# Mutating a nanobody against a bacterial clan AA aspartic protease

Our target is a clan AA aspartic protease from bacteria.

Here is its sequence: MITGTVNPDREATISLPLRGPDEREQEIEAVIDTGFNGFLTLPPAVIMALDLAFIGRGRAILANGSEDLFDIHEATVDWGDQTLSVEAEAADADPLVGTALLYGHDLRIHMVDGGVVTIARLTA

And here is the starting nanobody, numbered sequentially along the chain: DVQLQESGGGSVQAGGSLTLSCTASGLVYGIIRMGWYRQAPGKERELIATIGVTGAFYYKDSVQGRFIITRDNTGDNTKSTVTLQMNRLKPEDTAVYYCNTKLLEVGEETWGQGTRVTVSS

Here is the predicted structure of the unmutated complex.
């Protein structure tokens, strides 16, 4: 089970341990975003600090209908009792956790200041 | 366990087209990326194209614009199929093409047995 808190901006957040090659490690705070269908977004500074390998590109359709390409890197995350290899989209903004990583889990948010966030695996 | 079934391949004249297919079965919901590597005789295996569960894509520069990787999102959830459409084939595309899957669990990969593609001048 993963736990987190609701921050002063009313965002559900969790602490997420990340690993890169050569035993590089960093713990980040990520915002839970159920409107984001990917795994994870990371700012370029974190990607550089952890030396995360480039593995491809994604496409986003912007609000004006145009297409934007963004770089995707491989990140290793501690996700509850699992160590997972996920796609991290490069974005110069606060880290997000998306539904690709939340899939198969029960997300509970006590939406109050300092409220508890829990993420637990769904049983069959 | 994930099991792979590869199909397609064969021989074609330069300028021709071929389609490779790879179907993964078993615990497929844990697959995050599928794609192909290729290996020509005496060369190192090289990554050609991948597609992720969210649609993220990669193409090696030498095949970009000629090869198209797609993922089939139809059918039951026990299978995951990707297709590599190879157009305007060149003799240098001659190789054994290996389907590869990458799983959410770190260090988990599955490789196909390989599909031979031969492009004649």
């Amino acid at each position: 089970m993963i736990t987190g808190t609701v921050n002063p901006d009313r965002e559900a957040t969790i602490s997420l341990p990340l690993r890169g090659p050569d035993e590089r490690e960093q713990e980040i705070e990520a915002v839970i975003d159920t409107g984001f269908n990917g795994f994870l977004t990371l700012p370029p500074a974190v990607i550089m600090a952890l030396d995360l390998a480039f593995i491809g590109r994604g496409r986003a359709i912007l609000a004006n209908g145009s297409e934007d390409l963004f770089d995707i890197h491989e990140a290793t995350v501690d996700w509850g009792d699992q160590t997972l290899s996920v796609e991290a989209e490069a974005a110069d903004a606060d880290p997000l956790v998306g539904t690709a990583l939340l899939y198969g889990h029960d997300l509970r948010i006590h939406m109050v200041d300092g409220g508890v966030v829990t993420i637990a695996r769904l049983t069959a | 366990d994930v099991q792979l079934q590869e199909s397609g391949g064969g021989s074609v004249q330069a300028g021709g087209s071929l389609t490779l297919s790879c179907t993964a079965s078993g615990l497929v919901y844990g697959i995050i990326r599928m794609g192909w590597y290729r290996q020509a005789p005496g060369k190192e295996r090289e990554l050609i194209a991948t597609i992720g569960v969210t649609g993220a894509f990669y193409y090696k520069d030498s095949v970009q614009g000629r090869f198209i990787i797609t993922r089939d999102n139809t059918g039951d959830n026990t299978k995951s199929t990707v297709t590599l459409q190879m157009n305007r084939l060149k003799p240098e595309d001659t190789a054994v093409y290996y389907c590869n899957t990458k799983l959410l669990e770190v260090g988990e990969e599955t490789w196909g047995q390989g599909t031979r593609v031969t492009v004649s001048s």

Every structure and binding outcome we will discuss is computed, and none has been measured.

## E105L

Let's begin in the binder's CDR3, where E105 makes a hydrogen bond to target Q82. The first candidate puts leucine there.

Predicted binding is essentially unchanged. Leucine cannot make that bond and only brushes target Q82, T83 and L84, so the bond seems to be worth little. The starting design remains the parent, meaning the best design so far, on which we make the next mutation.

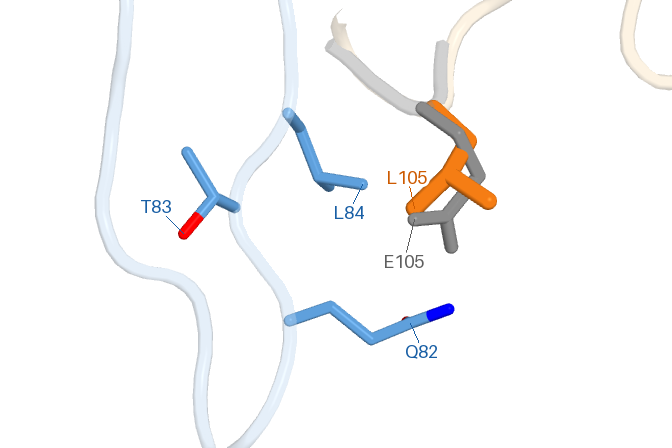
E105L beside target Q82, T83 and L84, with the old side chain in gray, the new one in orange and target residues in blue. These views use one predicted model apiece and draw its polar contacts as dashes; a bond that most other predictions lack is treated as absent in the text.

## A56Q

Now to CDR2, where binder A56 rests its methyl group against target I72. We swap in glutamine, which is longer and polar.

The result is a large predicted loss. The nanobody can no longer be placed reliably on the target, so we have no new contacts to interpret. One plausible reason is that glutamine needs more room than this spot offers.

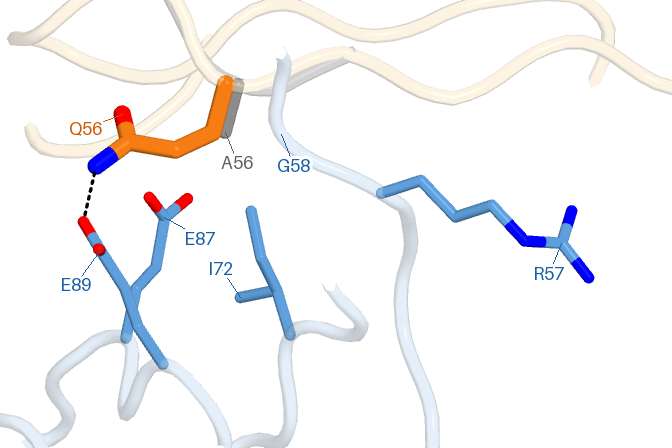
A56Q shown with target R57, G58, I72, E87 and E89.

## L104K

Binder L104, in CDR3, does two things: its side chain lies against target F39 and L84, and its backbone hydrogen-bonds to the backbone of target S85. What happens with lysine?

Very little, according to the prediction, and we keep the parent. Lysine gives up F39 but retains L84 and the backbone bond. Its long hydrocarbon stem probably stands in for part of the leucine.

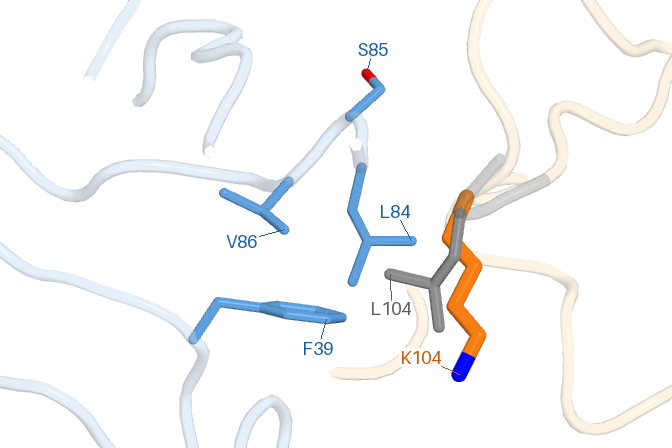
L104K alongside target F39, L84, S85 and V86.

## I32H

Target F39 also meets binder I32, from CDR1. This candidate replaces the isoleucine with histidine.

Predicted binding is weaker. Histidine finds no lasting partner, and binder L104 loses touch with target L84. A flat, polar ring is likely a poor substitute for a branched hydrocarbon beside F39.

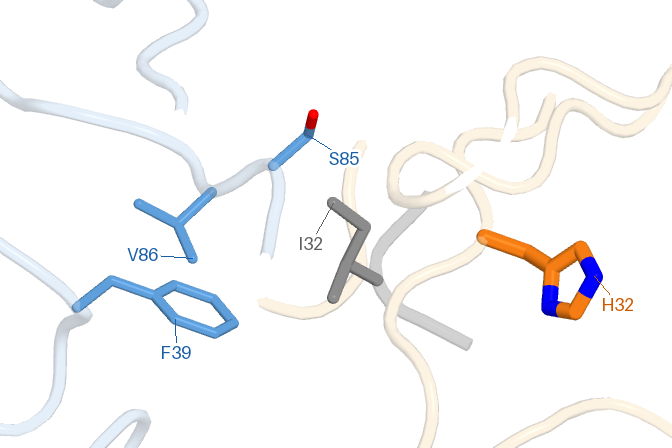
I32H near target F39, S85 and V86.

## G30R

Staying in CDR1, we come to binder G30, which has no consistent contact with the target. It becomes arginine.

Here we get a predicted gain. The contacts don't explain it: arginine has no steady partner either, while binder Y58 lets go of target F54 and binder L104 of target L84. A positive charge may suit this acidic target, or replacing glycine may steady the loop. We carry G30R forward in the new parent.

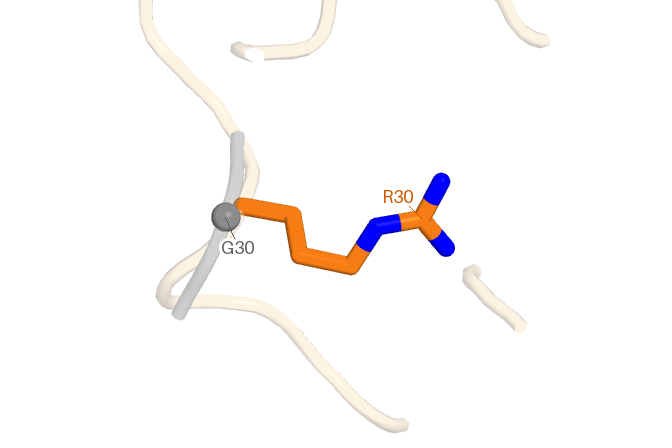
G30R, with no target residue near enough to be drawn.

## A56G

Back to binder A56 and its contact with target I72. This time we remove the methyl group, leaving glycine.

Predicted binding is stronger, and A56G joins G30R in the parent. Glycine only grazes target R57, G58 and I72, but look at what happens around it. Binder Y29 now meets target Y103, binder T54 meets target N37, and binder R33 moves its salt bridge from target E74 to E87, although binder F57 loses target L69. Removing the methyl may let the nanobody settle into a better position.

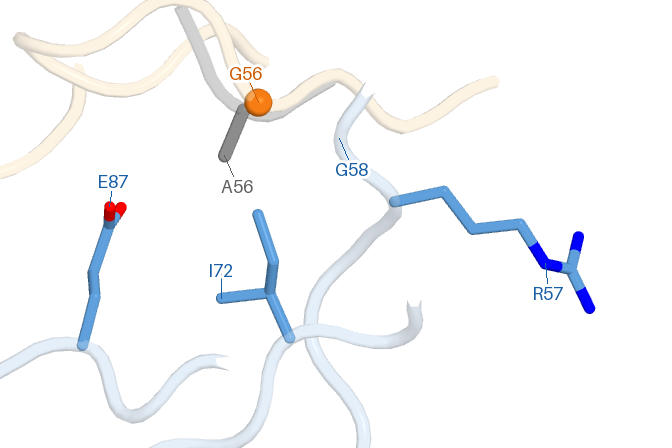
A56G next to target R57, G58, I72 and E87.

## G56Y

Take that new binder glycine, just skimming target R57, G58 and I72, and turn it into tyrosine.

Predicted binding falls sharply. Tyrosine does make contacts, pressing against target I55, G56, I72 and E87 and hydrogen-bonding to E87, and binder R33 regains its bridge to target E74. But binder Y29 and T54 lose their new partners. Taken with glutamine and alanine, this suggests that bulk at position 56 disturbs the fit elsewhere. Glycine stays.

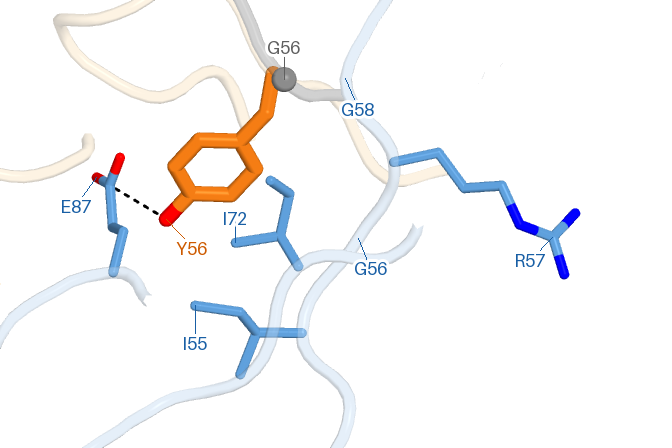
G56Y among target I55, G56, R57, G58, I72 and E87.

## L104M

We return to binder L104, which in this parent touches target F39 and L84 and pairs backbones with S85. The mutation is to methionine.

This candidate is level with the parent in predicted binding, so it isn't kept. Methionine preserves all those contacts, as we might expect from a hydrophobic residue of similar size. A new hydrogen bond from binder T54 to target E89 brings no evident benefit.

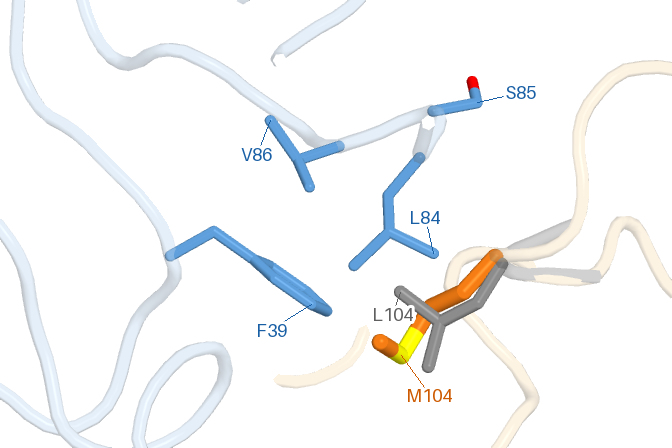
L104M with target F39, L84, S85 and V86.

## T50S

Binder T50, in CDR2, makes only glancing contact with target I55. Serine keeps its hydroxyl and drops its methyl.

The prediction hardly moves, and the parent stands. Serine brushes I55 just as lightly, so the methyl apparently contributes little. Binder T54 also loses target N37 at no clear cost.

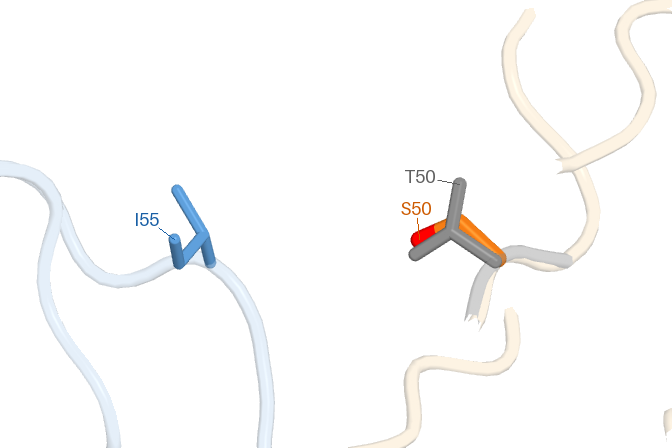
T50S beside target I55.

## Y29E/I32T/G52R

Now three mutations at once. In the binder's CDR1, Y29 leans on target Y103, and I32 on target F39 and S85. In its CDR2, G52 is just within reach of target E87.

Together they produce a large predicted loss, with no dependable bound arrangement. Two nonpolar contacts are handed to more polar residues, and arginine may be too big for the glycine's place, even near an opposite charge. We can't tell which mutation is responsible, and none goes forward.

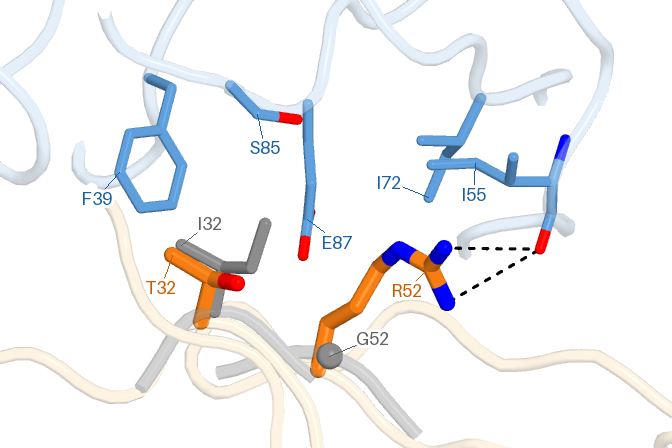
G52R and I32T with target F39, I55, I72, S85 and E87.

## R33P

Binder R33, in CDR1, lies along target I55 and E87 and forms a salt bridge with E87. Suppose we make it proline.

Predicted binding is far weaker. Proline scarcely reaches E87, binder Y29 loses target Y103, and binder I32 loses target S85. A new backbone hydrogen bond between binder V53 and target E87 doesn't compensate. The missing charge pair is a likely cause, though proline may also distort the loop. We keep the arginine.

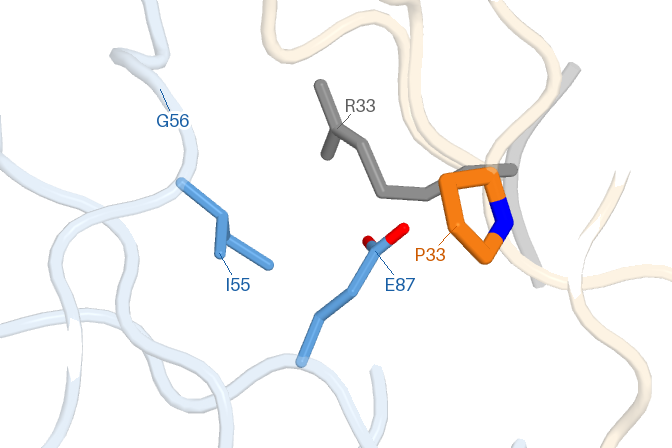
R33P near target I55, G56 and E87.

## V53I

In CDR2, binder V53 sits against target F39. Isoleucine adds one carbon.

We see neither a predicted gain nor a loss, so valine remains. Isoleucine holds the same contact, and binder F57 recovers target L69. The site seems to accept a little extra bulk without rewarding it.

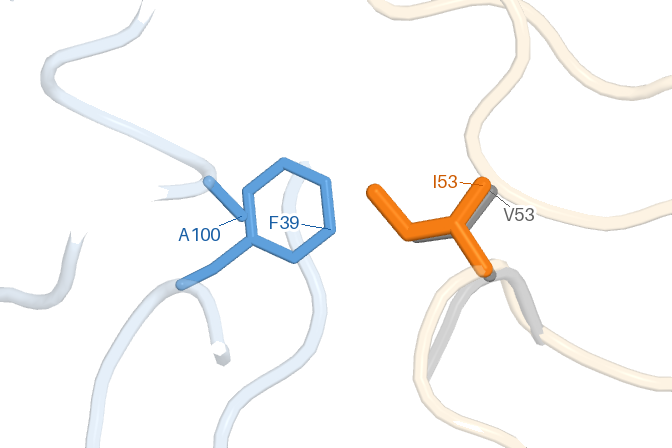
V53I beside target F39 and A100.

## G52N

Next we change binder G52 on its own. It makes the lightest of contacts with target E87, and it becomes asparagine.

That gives a predicted loss, even though asparagine rests against E87 and hydrogen-bonds to it. The contacts alone don't account for this. Perhaps the loop needs a backbone shape that glycine adopts more easily. The parent is unchanged.

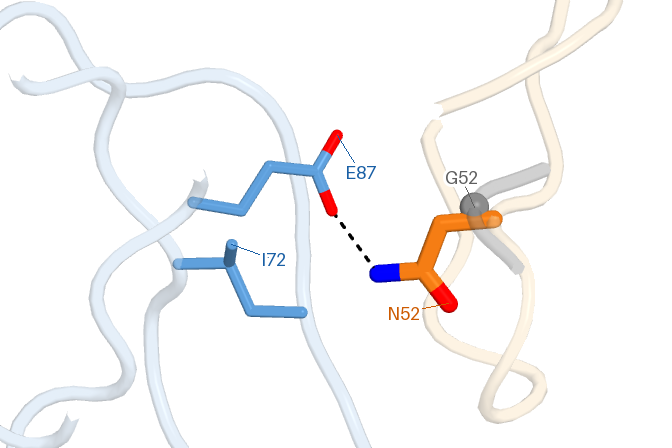
G52N with target I72 and E87.

## I32L/V53F/L103M

This candidate makes a hydrophobic swap in each CDR. Beforehand, binder I32 touches target F39 and S85, binder V53 touches target F39, and binder L103 only skims target S85.

Predicted binding is stronger, and all three mutations enter the parent. L32 keeps target F39 and S85 and extends to V86 and E87. F53 sits against target A100 instead of F39, while M103 still only skims S85. Elsewhere, binder R30 finds a hydrogen bond to target Q82, and binder L104 loses target L84. Broader hydrophobic coverage is a reasonable explanation, but we can't credit any single mutation.

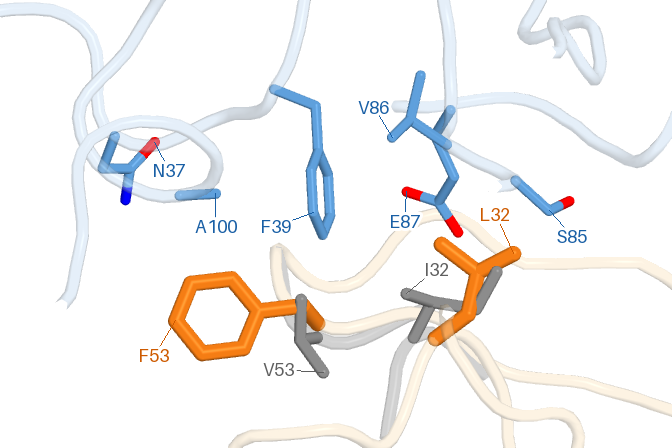
I32L and V53F among target N37, F39, S85, V86, E87 and A100.

## L104F

Binder L104 now contacts target F39 and retains its backbone bond to target S85. Let's put phenylalanine there.

Binding is predicted to weaken, so leucine stays. Phenylalanine keeps both interactions, and the differences lie farther away. Binder Y29, R30 and T54 lose target Y103, Q82 and N37, respectively, while binder R33 picks up target I55 and binder F53 picks up target F39. Since earlier parents tolerate flexible lysine and methionine, the rigid ring may be nudging the nanobody out of position.

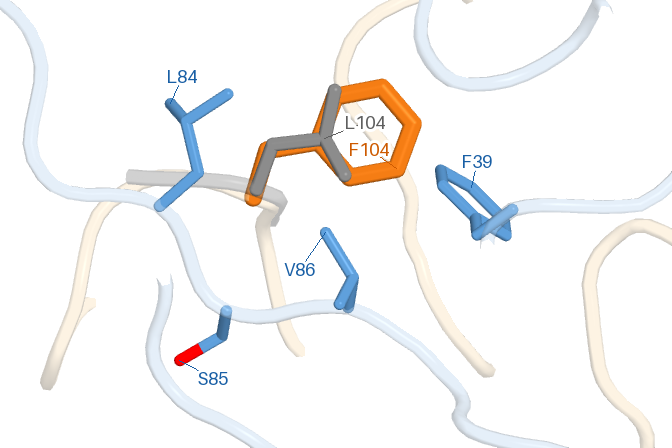
L104F next to target F39, L84, S85 and V86.

## L32I/G56A/V106G

Here two binder positions return to their starting residues: L32, which spans target F39, S85, V86 and E87, and G56, which grazes target R57, G58 and I72. Meanwhile binder V106, in CDR3, lies along target T83, L84 and S85 and becomes glycine.

The predicted loss is large. I32 reaches only target F39 and V86, A56 meets target I72 again, and G106 makes a backbone bond to target T83 but has no side chain to cover the strand. Despite some new contacts elsewhere, binder Y29 and R30 lose their partners, and binder R33 loses its hydrogen bond to the backbone of target I55. Our earlier comparison of alanine and glycine makes G56A a suspect, though all three could contribute. None is kept.

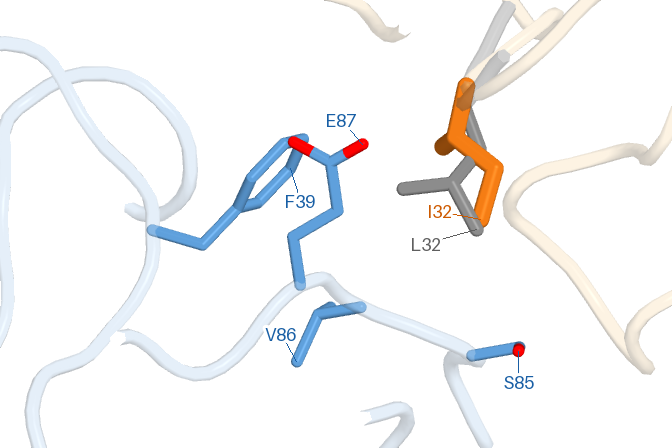
L32I with target F39, S85, V86 and E87.

## R30V

In the parent, binder R30 hydrogen-bonds to target Q82. This candidate substitutes valine.

Predicted binding is weaker, and we keep arginine. Valine makes no stable contact and binder Y29 loses target Y103, although binder F53 gains target F39. Remember that arginine outperforms glycine even without the Q82 bond, so its charge or its effect on the loop may matter alongside that bond.

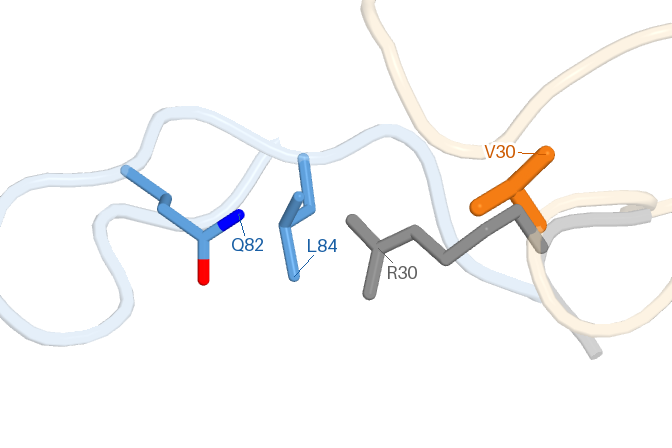
R30V near target Q82 and L84.

## G30R/I32L/V53F/A56G/L103M

These five mutations give our best design overall, with a confidently modelled interface and a large predicted gain over the start.

Here is its sequence: DVQLQESGGGSVQAGGSLTLSCTASGLVYRILRMGWYRQAPGKERELIATIGFTGGFYYKDSVQGRFIITRDNTGDNTKSTVTLQMNRLKPEDTAVYYCNTKMLEVGEETWGQGTRVTVSS

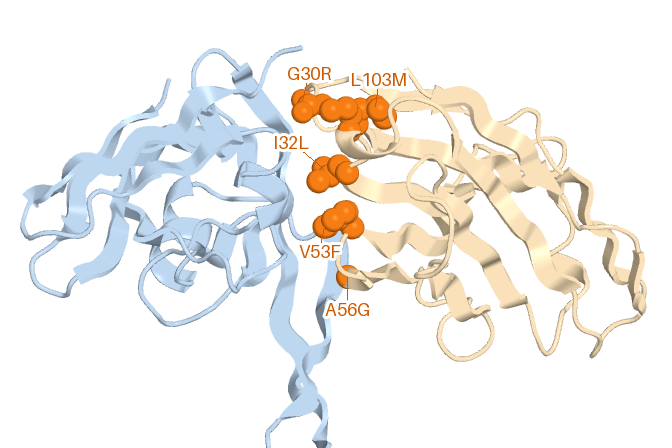
The whole final complex, with the target in pale blue, the binder in pale orange and side chains that differ from the start as orange spheres.

So what does this target want from a binder? First, the predictions favor hydrophobic side chains around target F39 and the strand from T83 to E87. Binder L32, L104 and V106 supply them, with F53 covering target A100, though L32, F53 and M103 earn their place only as a group. Backbone pairing holds the modelled interface at two strands, joining binder L104 to target S85 and binder F57 to target R57.

Second, they favor arginine at binder positions 30 and 33, facing target Q82 and E87. The final model also has a salt bridge from binder K102 to target E74 and an aromatic contact from binder Y29 to target Y103, neither tested in isolation.

Third, they favor glycine at binder positions 52 and 56, where larger residues fare worse even when they add a hydrogen bond. Beyond bulk at those two sites, the predictions advise against histidine at binder position 32, proline at 33, valine at 30 and phenylalanine at 104.